The target is an O-methyltransferase/aklanonic acid methyltransferase from Nocardiopsaceae.

Target sequence: MTPPRAGYEASYSRSADGWDPHIAHFTTFGARLVELADPRPGERVLDVGAGRGACLFPAAGRVGPQGRVDGVDLAERMVECLAADIAERGVRNATARRMDAQALTVPDASYDVVTCAFTLFILPDPAAAAAGFLRALRPGGRCAVSVPDGPLRPAGLWDVERLYHSYARRLLDGSAPVLMPDFDLDPAALLADAGFTRVEAAEEVREFVFPSVDAWWEWTWTVNVRAFYERLPPPLLEEMRREAFAMLAPLVPDEGLPAVAGARFATAVRPPAPGSPRRM

Starting minibinder sequence: MTKKEINKRVKEYVKILDRLNEGKRDEKTLKIMKKKYDELLKLVEENKDKMDYEEVVYLYLYLAYIKQEMNK

Computed backbone of the complex, before any changes:
């Protein structure tokens, strides 16, 4: 039996209500992934790891009323929030369902496009997910995926990173583990190994500005590091927060706290069926 | 060592420790686990400045878990 390393489902469910505050990090990279996937009017899109709809909403706009987007996420609270957002925005061509990316239960060859933003790097079995993407697509259908290129980095974060190491090291005497994020995951290689063709890769960097150190702190509760925060005893967490704020507060310009985040993108095609007419 | 080389070795240690932790709880297995635990901890301590900070944070949490498992 594999050791009990929890995935991020429960942590992301707890993050869903306050998701991506202040800087629109996931929205920015999600919109870009959809540009690369280029869903067309009338097409059907499966958005895997849909979260709060960073890919789903721009894809729904592109496919129009004759197309549709089915969003799936394993985090129950994400699905609930996304369904509520779909209804509130009046989006008629999108859905939200709870589903494990590693065990998709959609019909074979039922989608034109699969999108999966910032999900594969935190899965226990990303190869199983990629195989499911291939199966879900019609022959000739397209897949677009993204993973972060390391964690988001505010300017001047070097001392805060060492601070985080110091507090994590204090927990060596007992803590339940969480699956480590795989920032080395190569999304293009993953798709190629799954049987996709015409695999293309890109790396892009975006700059963000947090209006304050508080805004940065709030945002960090929506990402992987939340699982670490939740494992610290509350007095230690408050101590670490105070030290991090003391390090960052003197460095914040009047314009706010600048930060940089990178992403690695991959696009690919499910091979056409043998003898299929070429599309021009 | 490069960041890629460090991460490859980390993944190898984690795989070994996971497999040992799934196996028999006998004195021989625990001795090997302790050795691999110490080696992975040393690798992290010596190379953490070349790694992504979240990877280092979660490796300490993983090591804490393995230490707890060895002491059961």
């Amino acid at each position: 039996m594999t050791p009990p390393r929890a995935g991020y489902e429960a942590s992301y469910s707890r993050s869903a209500d306050g998701w991506d505050p202040h800087i629109a990090h996931f929205t920015t990279f999600g919109a870009r992934l959809v540009e690369l996937a280029d869903p067309r009017p009338g097409e059907r899109v499966l958005d895997v790891g849909a979260g709060r709809g960073a890919c789903l909403f721009p894809a729904a706009g592109r496919v129009g009323p004759q197309g549709r987007v089915d969003g799936v996420d394993l985090a129950e609270r994400m699905v609930e929030c996304l369904a509520a957002d779909i209804a509130e925005r009046g989006v008629r061509n999108a859905t939200a369902r709870r589903m494990d990316a590693q065990a998709l239960t959609v019909p074979d060859a039922s989608y034109d496009v699969v999108t999966c933003a910032f999900t594969l790097f935190i899965l226990p079995d990303p190869a199983a997910a990629a195989a499911g993407f291939l199966r879900a697509l019609r022959p000739g259908g397209r897949c677009a995926v993204s993973v972060p290129d390391g964690p988001l980095r505010p300017a001047g974060l070097w001392d805060v990173e060492r601070l985080y190491h110091s507090y994590a090291r204090r927990l060596l005497d007992g803590s339940a583990p969480v699956l480590m994020p795989d920032f080395d995951l190569d999304p293009a290689a993953l798709l190629a190994d799954a049987g996709f063709t015409r695999v293309e890769a890109a790396e892009e960097v975006r700059e963000f500005v947090f209006p304050s150190v508080d805004a940065w702190w709030e945002w960090t509760w929506t990402v992987n590091v939340r699982a670490f925060y939740e494992r610290l005893p509350p007095p230690l967490l408050e101590e670490m927060r105070r030290e991090a704020f003391a390090m960052l507060a003197p460095l914040v310009p009047d314009e706010g706290l600048p930060a940089v985040a990178g992403a690695r993108f991959a696009t690919a095609v499910r091979p056409p069926a043998p003898g299929s007419p070429r599309r021009m | 060592m490069t960041k890629k080389e460090i991460n490859k070795r980390v993944k190898e240690y984690v795989k070994i420790l996971d497999r040992l932790n799934e196996g028999k709880r006998d004195e021989k297995t625990l001795k090997i686990m302790k050795k691999k635990y110490d080696e992975l901890l040393k690798l992290v301590e010596e190379n953490k400045d070349k790694m992504d900070y979240e990877e280092v944070v979660y490796l300490y949490l993983y090591l804490a878990y393995i230490k707890q498992e060895m002491n059961k």

All structures and binding effects described here come from computation rather than measurement.

## Trial 1: Y37->E

Problem: The starting design is the first reference. What does Y37->E, in the binder's helix 2, do?

Solution: Predicted binding is essentially unchanged. Y37 only grazes target L172 and the glutamate makes no lasting target contact, so little seems at stake here. The mutation is not kept.

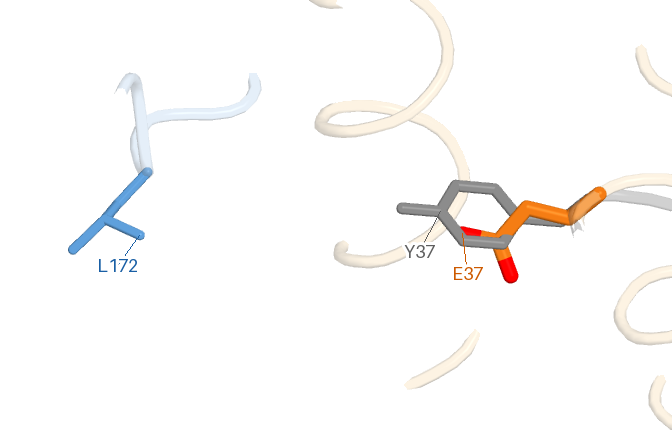
Y37->E near target L172, with the old side chain gray, the new one orange and target residues blue. Throughout, dashed lines are the polar contacts of just the one model drawn; only those that persist from model to model count as bonds in the text.

## Trial 2: Y60->Q and L61->D

Problem: How does the binder fare with Y60->Q and L61->D together in helix 3?

Solution: It is predicted to bind worse. Y60 lies against target H165, A168 and R169, and binder L61 against target L171, F228 and R231. The variant cannot be placed reliably. Polar replacements probably sacrifice hydrophobic packing, though neither can be blamed individually. Both are dropped.

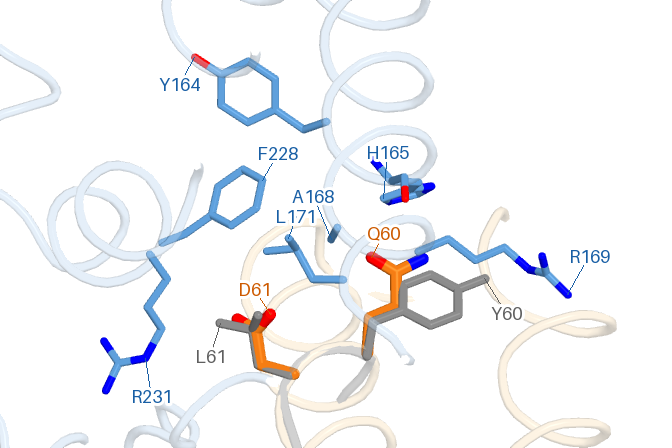
Y60->Q and L61->D overlaid on the reference pose, near target H165, A168, R169, L171, F228 and R231.

## Trial 3: K48->R

Problem: Does K48->R, in helix 2, make a difference?

Solution: Predicted binding stays about the same. Both positive side chains rest on target H165, which may explain the tie, although arginine also sits near the like charge of target R169. The reference keeps K48.

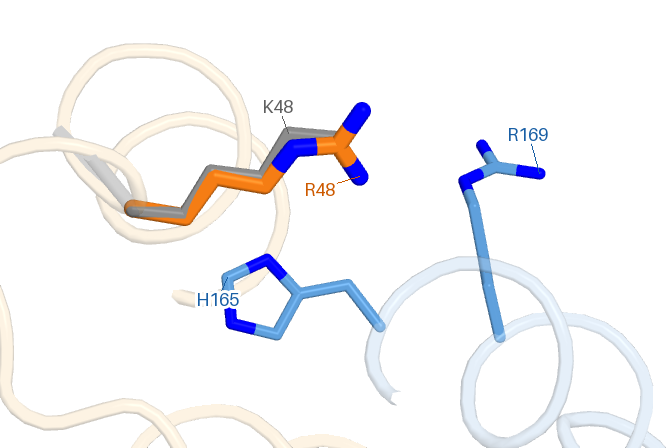
K48->R beside target H165 and R169.

## Trial 4: E22->W and L61->F

Problem: What follows from combining E22->W in helix 1 with L61->F in helix 3?

Solution: The pair is predicted to impair binding. E22 contacts target M1, T2 and P3, hydrogen bonding to the T2 backbone, while binder L61 meets target L171, F228 and R231. No dependable complex emerges. Either bulky ring might fit poorly, and neither is retained.

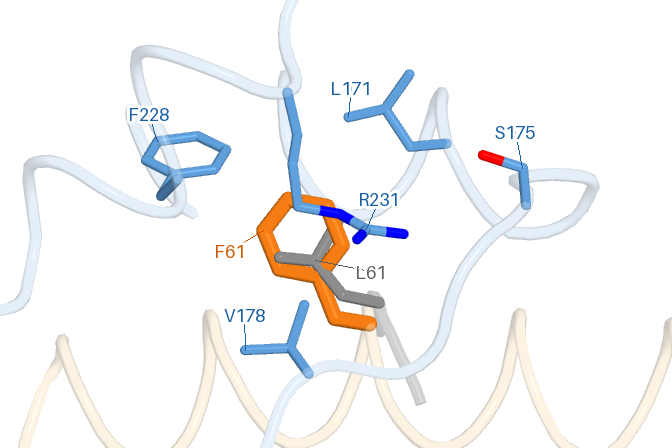
L61->F among target L171, S175, V178, F228 and R231.

## Trial 5: L61->I

Problem: What is the effect of L61->I alone?

Solution: Predicted binding is improved. Isoleucine keeps the contacts with target F228 and R231 but exchanges L171 for V178. It matches leucine in size and branches closer to the backbone, so its shape may suit this largely hydrophobic patch better. Other contacts shift too: binder E54 gains target V225 and loses a hydrogen bond to target N224. This variant becomes the reference.

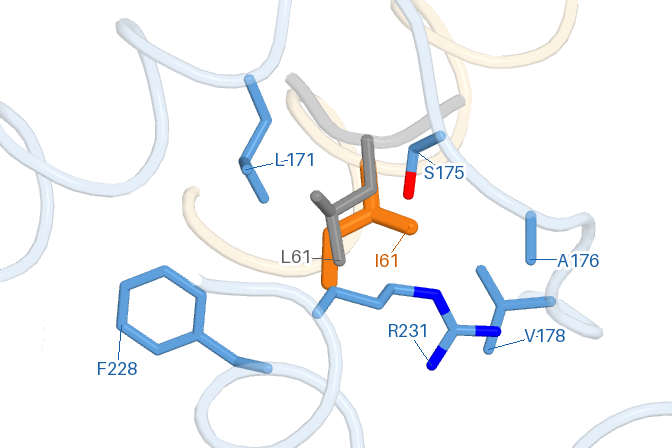
L61->I with target L171, V178, F228 and R231.

## Trial 6: Y58->F

Problem: Y58->F removes a hydroxyl group in helix 3. How does binding respond?

Solution: The variant is predicted to bind better. Both rings nestle among target Y8, V178, M180, P181, F183 and N224. Phenylalanine gives up a hydrogen bond to the N224 backbone and adds contact with target A227, suggesting that this mostly nonpolar pocket prefers a plain ring. F58 is carried forward.

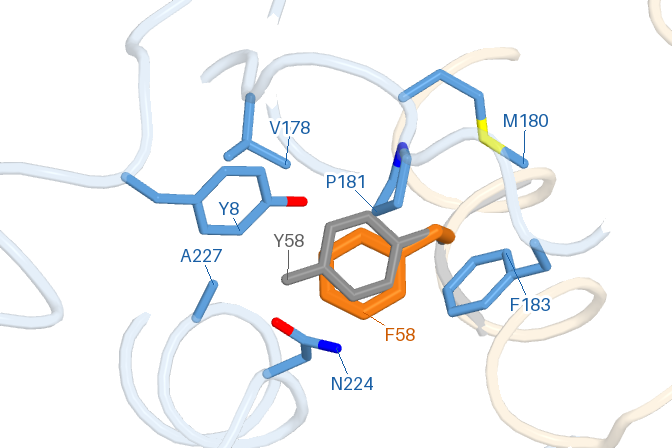
Y58->F amid target Y8, V178, M180, P181, F183, N224 and A227.

## Trial 7: A64->G

Problem: What happens when A64->G takes a methyl group off helix 3?

Solution: The mutation is predicted to improve binding. Alanine presses on target L172 and G174, whereas glycine only brushes that region. Binder L41 and L63 now reach target L172. Glycine usually destabilizes a helix, but here it may let its neighbors settle closer to the target. G64 joins the reference.

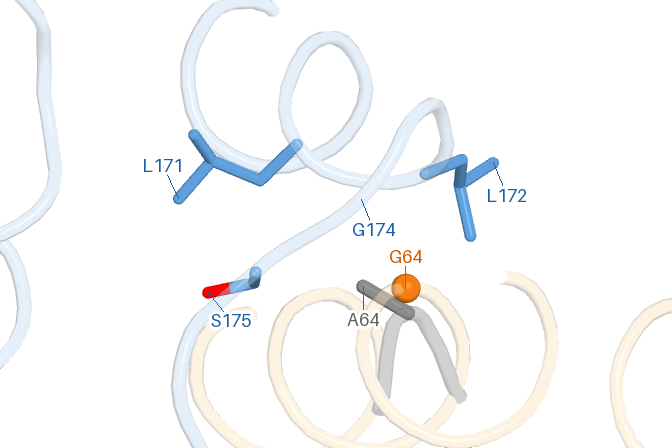
A64->G next to target L171, L172, G174 and S175.

## Trial 8: K4->R and Y60->E

Problem: How do K4->R in helix 1 and Y60->E in helix 3 perform together?

Solution: Predicted binding is sharply reduced. K4 has no persistent target contact, while Y60 spans target H165, A168, R169 and L172. The variant has no trustworthy placement. Losing the ring is the likelier cause, but this trial cannot separate the mutations. Both are discarded.

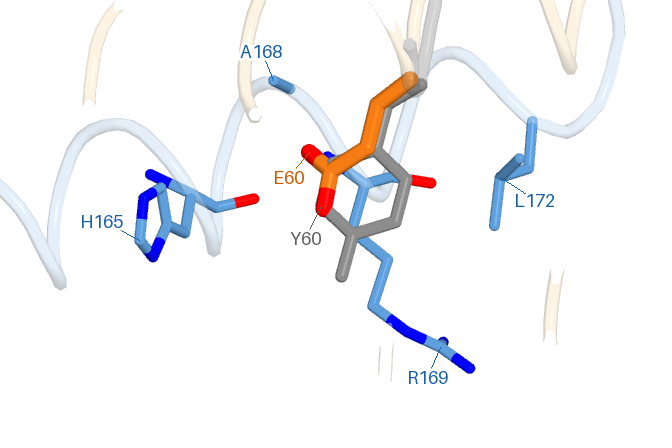
Y60->E superimposed on the reference pose, with target H165, A168, R169 and L172.

## Trial 9: V56->R

Problem: What does V56->R, early in helix 3, do?

Solution: The binder is predicted to bind far worse. V56 sits against target H165, and with arginine no reliable complex is found. A long, charged side chain may not fit where compact valine does. The reference stands.

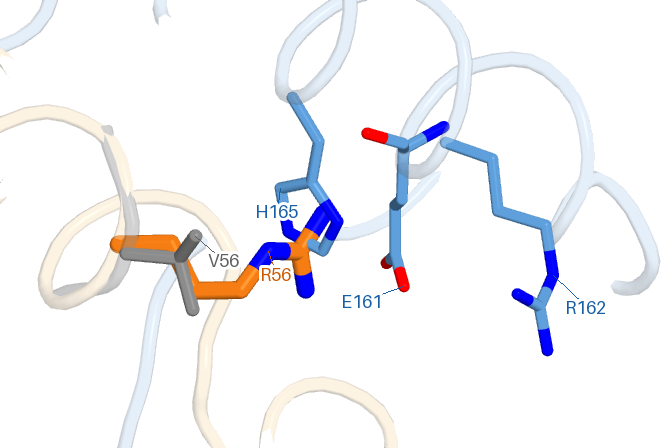
V56->R laid onto the reference pose, near target E161, R162 and H165.

## Trial 10: E45->M

Problem: How does E45->M, in helix 2, compare with the reference?

Solution: It is predicted to impair binding severely. E45 lies along target R169 and forms a salt bridge with it. The variant's contacts are uncertain, but neutral methionine cannot pair with that charge, a plausible reason for the loss. E45 stays.

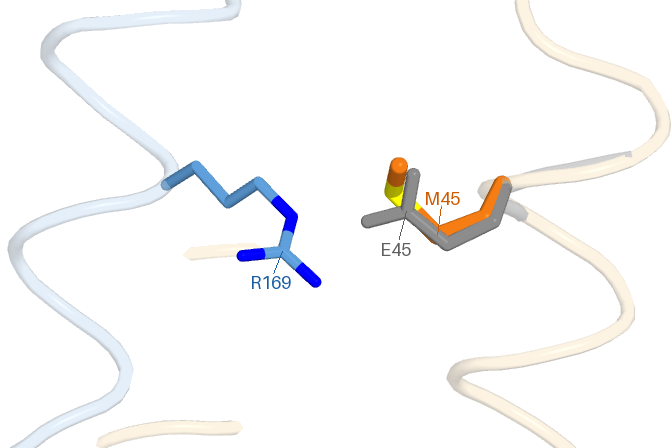
E45->M overlaid on the reference pose, beside target R169.

## Trial 11: Y60->E

Problem: What does Y60->E do without K4->R?

Solution: Predicted binding is greatly reduced, so this mutation is damaging on its own. No convincing bound arrangement appears. Glutamate could in principle pair with target R169, but apparently cannot replace the ring's broad packing across target H165, A168, R169 and L172. The reference keeps Y60.

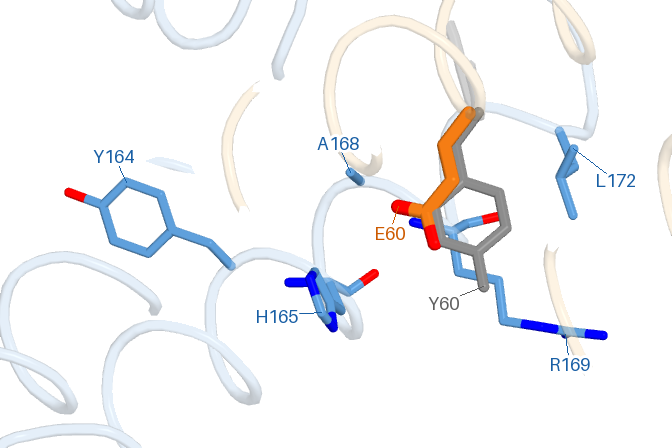
Y60->E laid onto the reference pose, among target Y164, H165, A168, R169 and L172.

## Trial 12: Y37->N and L59->T

Problem: What results from Y37->N in helix 2 plus L59->T in helix 3?

Solution: Together they are predicted to improve binding. N37 loses tyrosine's faint contact with target L172, and T59 only skims target M180, where leucine packs. Elsewhere, binder K67 gains packing against target D173. These contacts do not clearly explain the gain, and neither mutation can be credited alone. Both enter the reference.

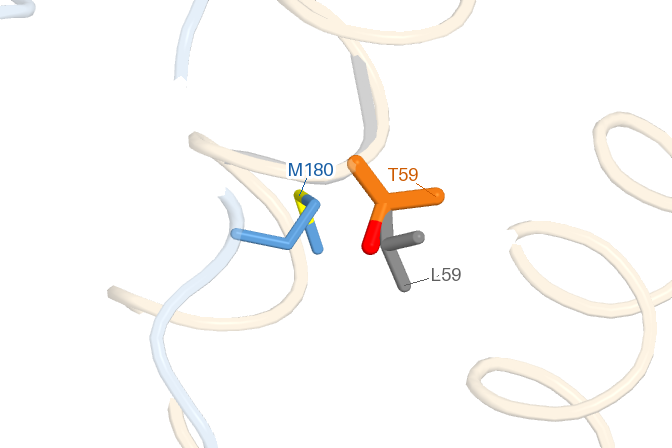
L59->T beside target M180.

## Trial 13: L63->S

Problem: How does L63->S, in helix 3, affect the design?

Solution: This variant is predicted to bind much worse. L63 leans on target L172, and small, polar serine probably cannot supply that hydrophobic contact, although the variant's position on the target is unresolved. The mutation is dropped.

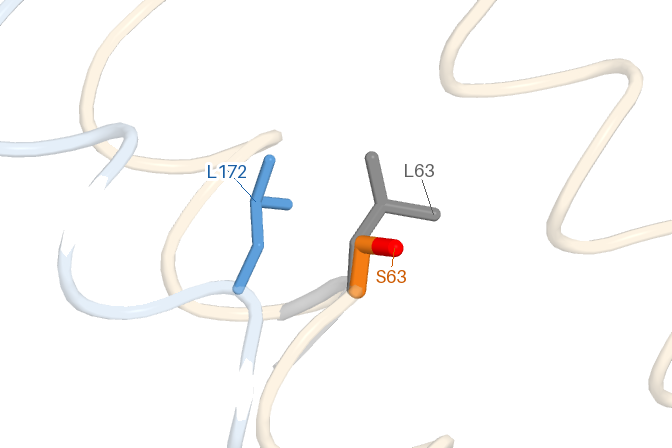
L63->S superimposed on the reference pose, near target L172.

## Trial 14: L41->V and I61->K

Problem: What happens with L41->V in helix 2 and I61->K in helix 3?

Solution: Predicted binding is strongly reduced. L41 contacts target L172, and binder I61 contacts target V178, F228 and R231. The variant yields no credible complex. Valine may fall short of L172, and lysine would bring positive charge into a hydrophobic patch beside R231. Either or both could be responsible, and neither is kept.

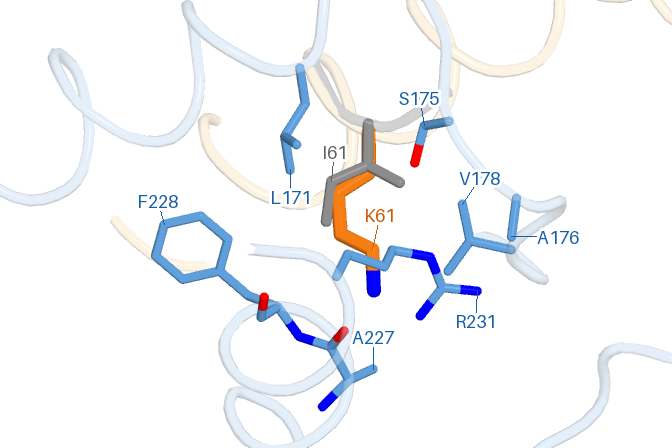
I61->K overlaid on the reference pose, with target L171, V178, F228 and R231.

## What the predictions favor

The best design is the reference from trial 12. It carries Y37->N, Y58->F, L59->T, L61->I and A64->G, and is predicted to bind far better than the start.

Final sequence: MTKKEINKRVKEYVKILDRLNEGKRDEKTLKIMKKKNDELLKLVEENKDKMDYEEVVFTYIYLGYIKQEMNK

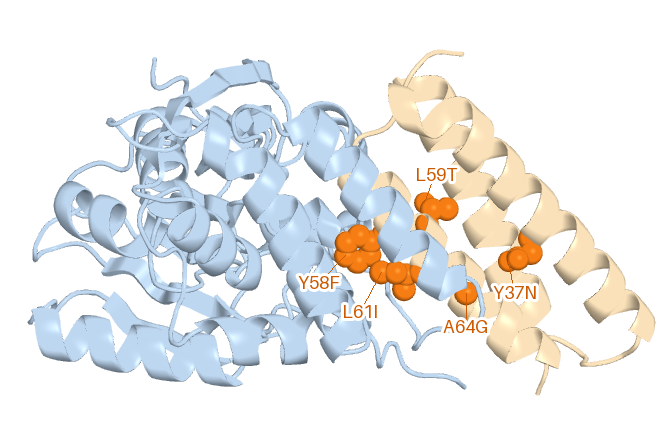
The final complex, with the target pale blue, the binder pale orange and side chains that differ from the start as orange spheres.

The binder's helix 3 carries most of the modelled interface. The predictions favor phenylalanine at 58, in the pocket around target M180 and F183, and isoleucine at 61, against target V178 and F228. They favor keeping compact V56 and aromatic Y60 against the target helix bearing H165. Around target L172, the preferred binder arrangement is glycine at 64 with leucines at 41 and 63.

Charge pairs border this core. Binder E45 should stay acidic opposite target R169. Binder K11 and K67 pair with target D182 and D173, though no trial tests them. Binder positions 37, 48 and 59 accept some change.

The predictions argue against arginine at 56, glutamate at 60, serine at 63 and losing the charge at 45. Charged or aromatic residues at 61 also look best avoided, though that evidence comes only from paired mutations.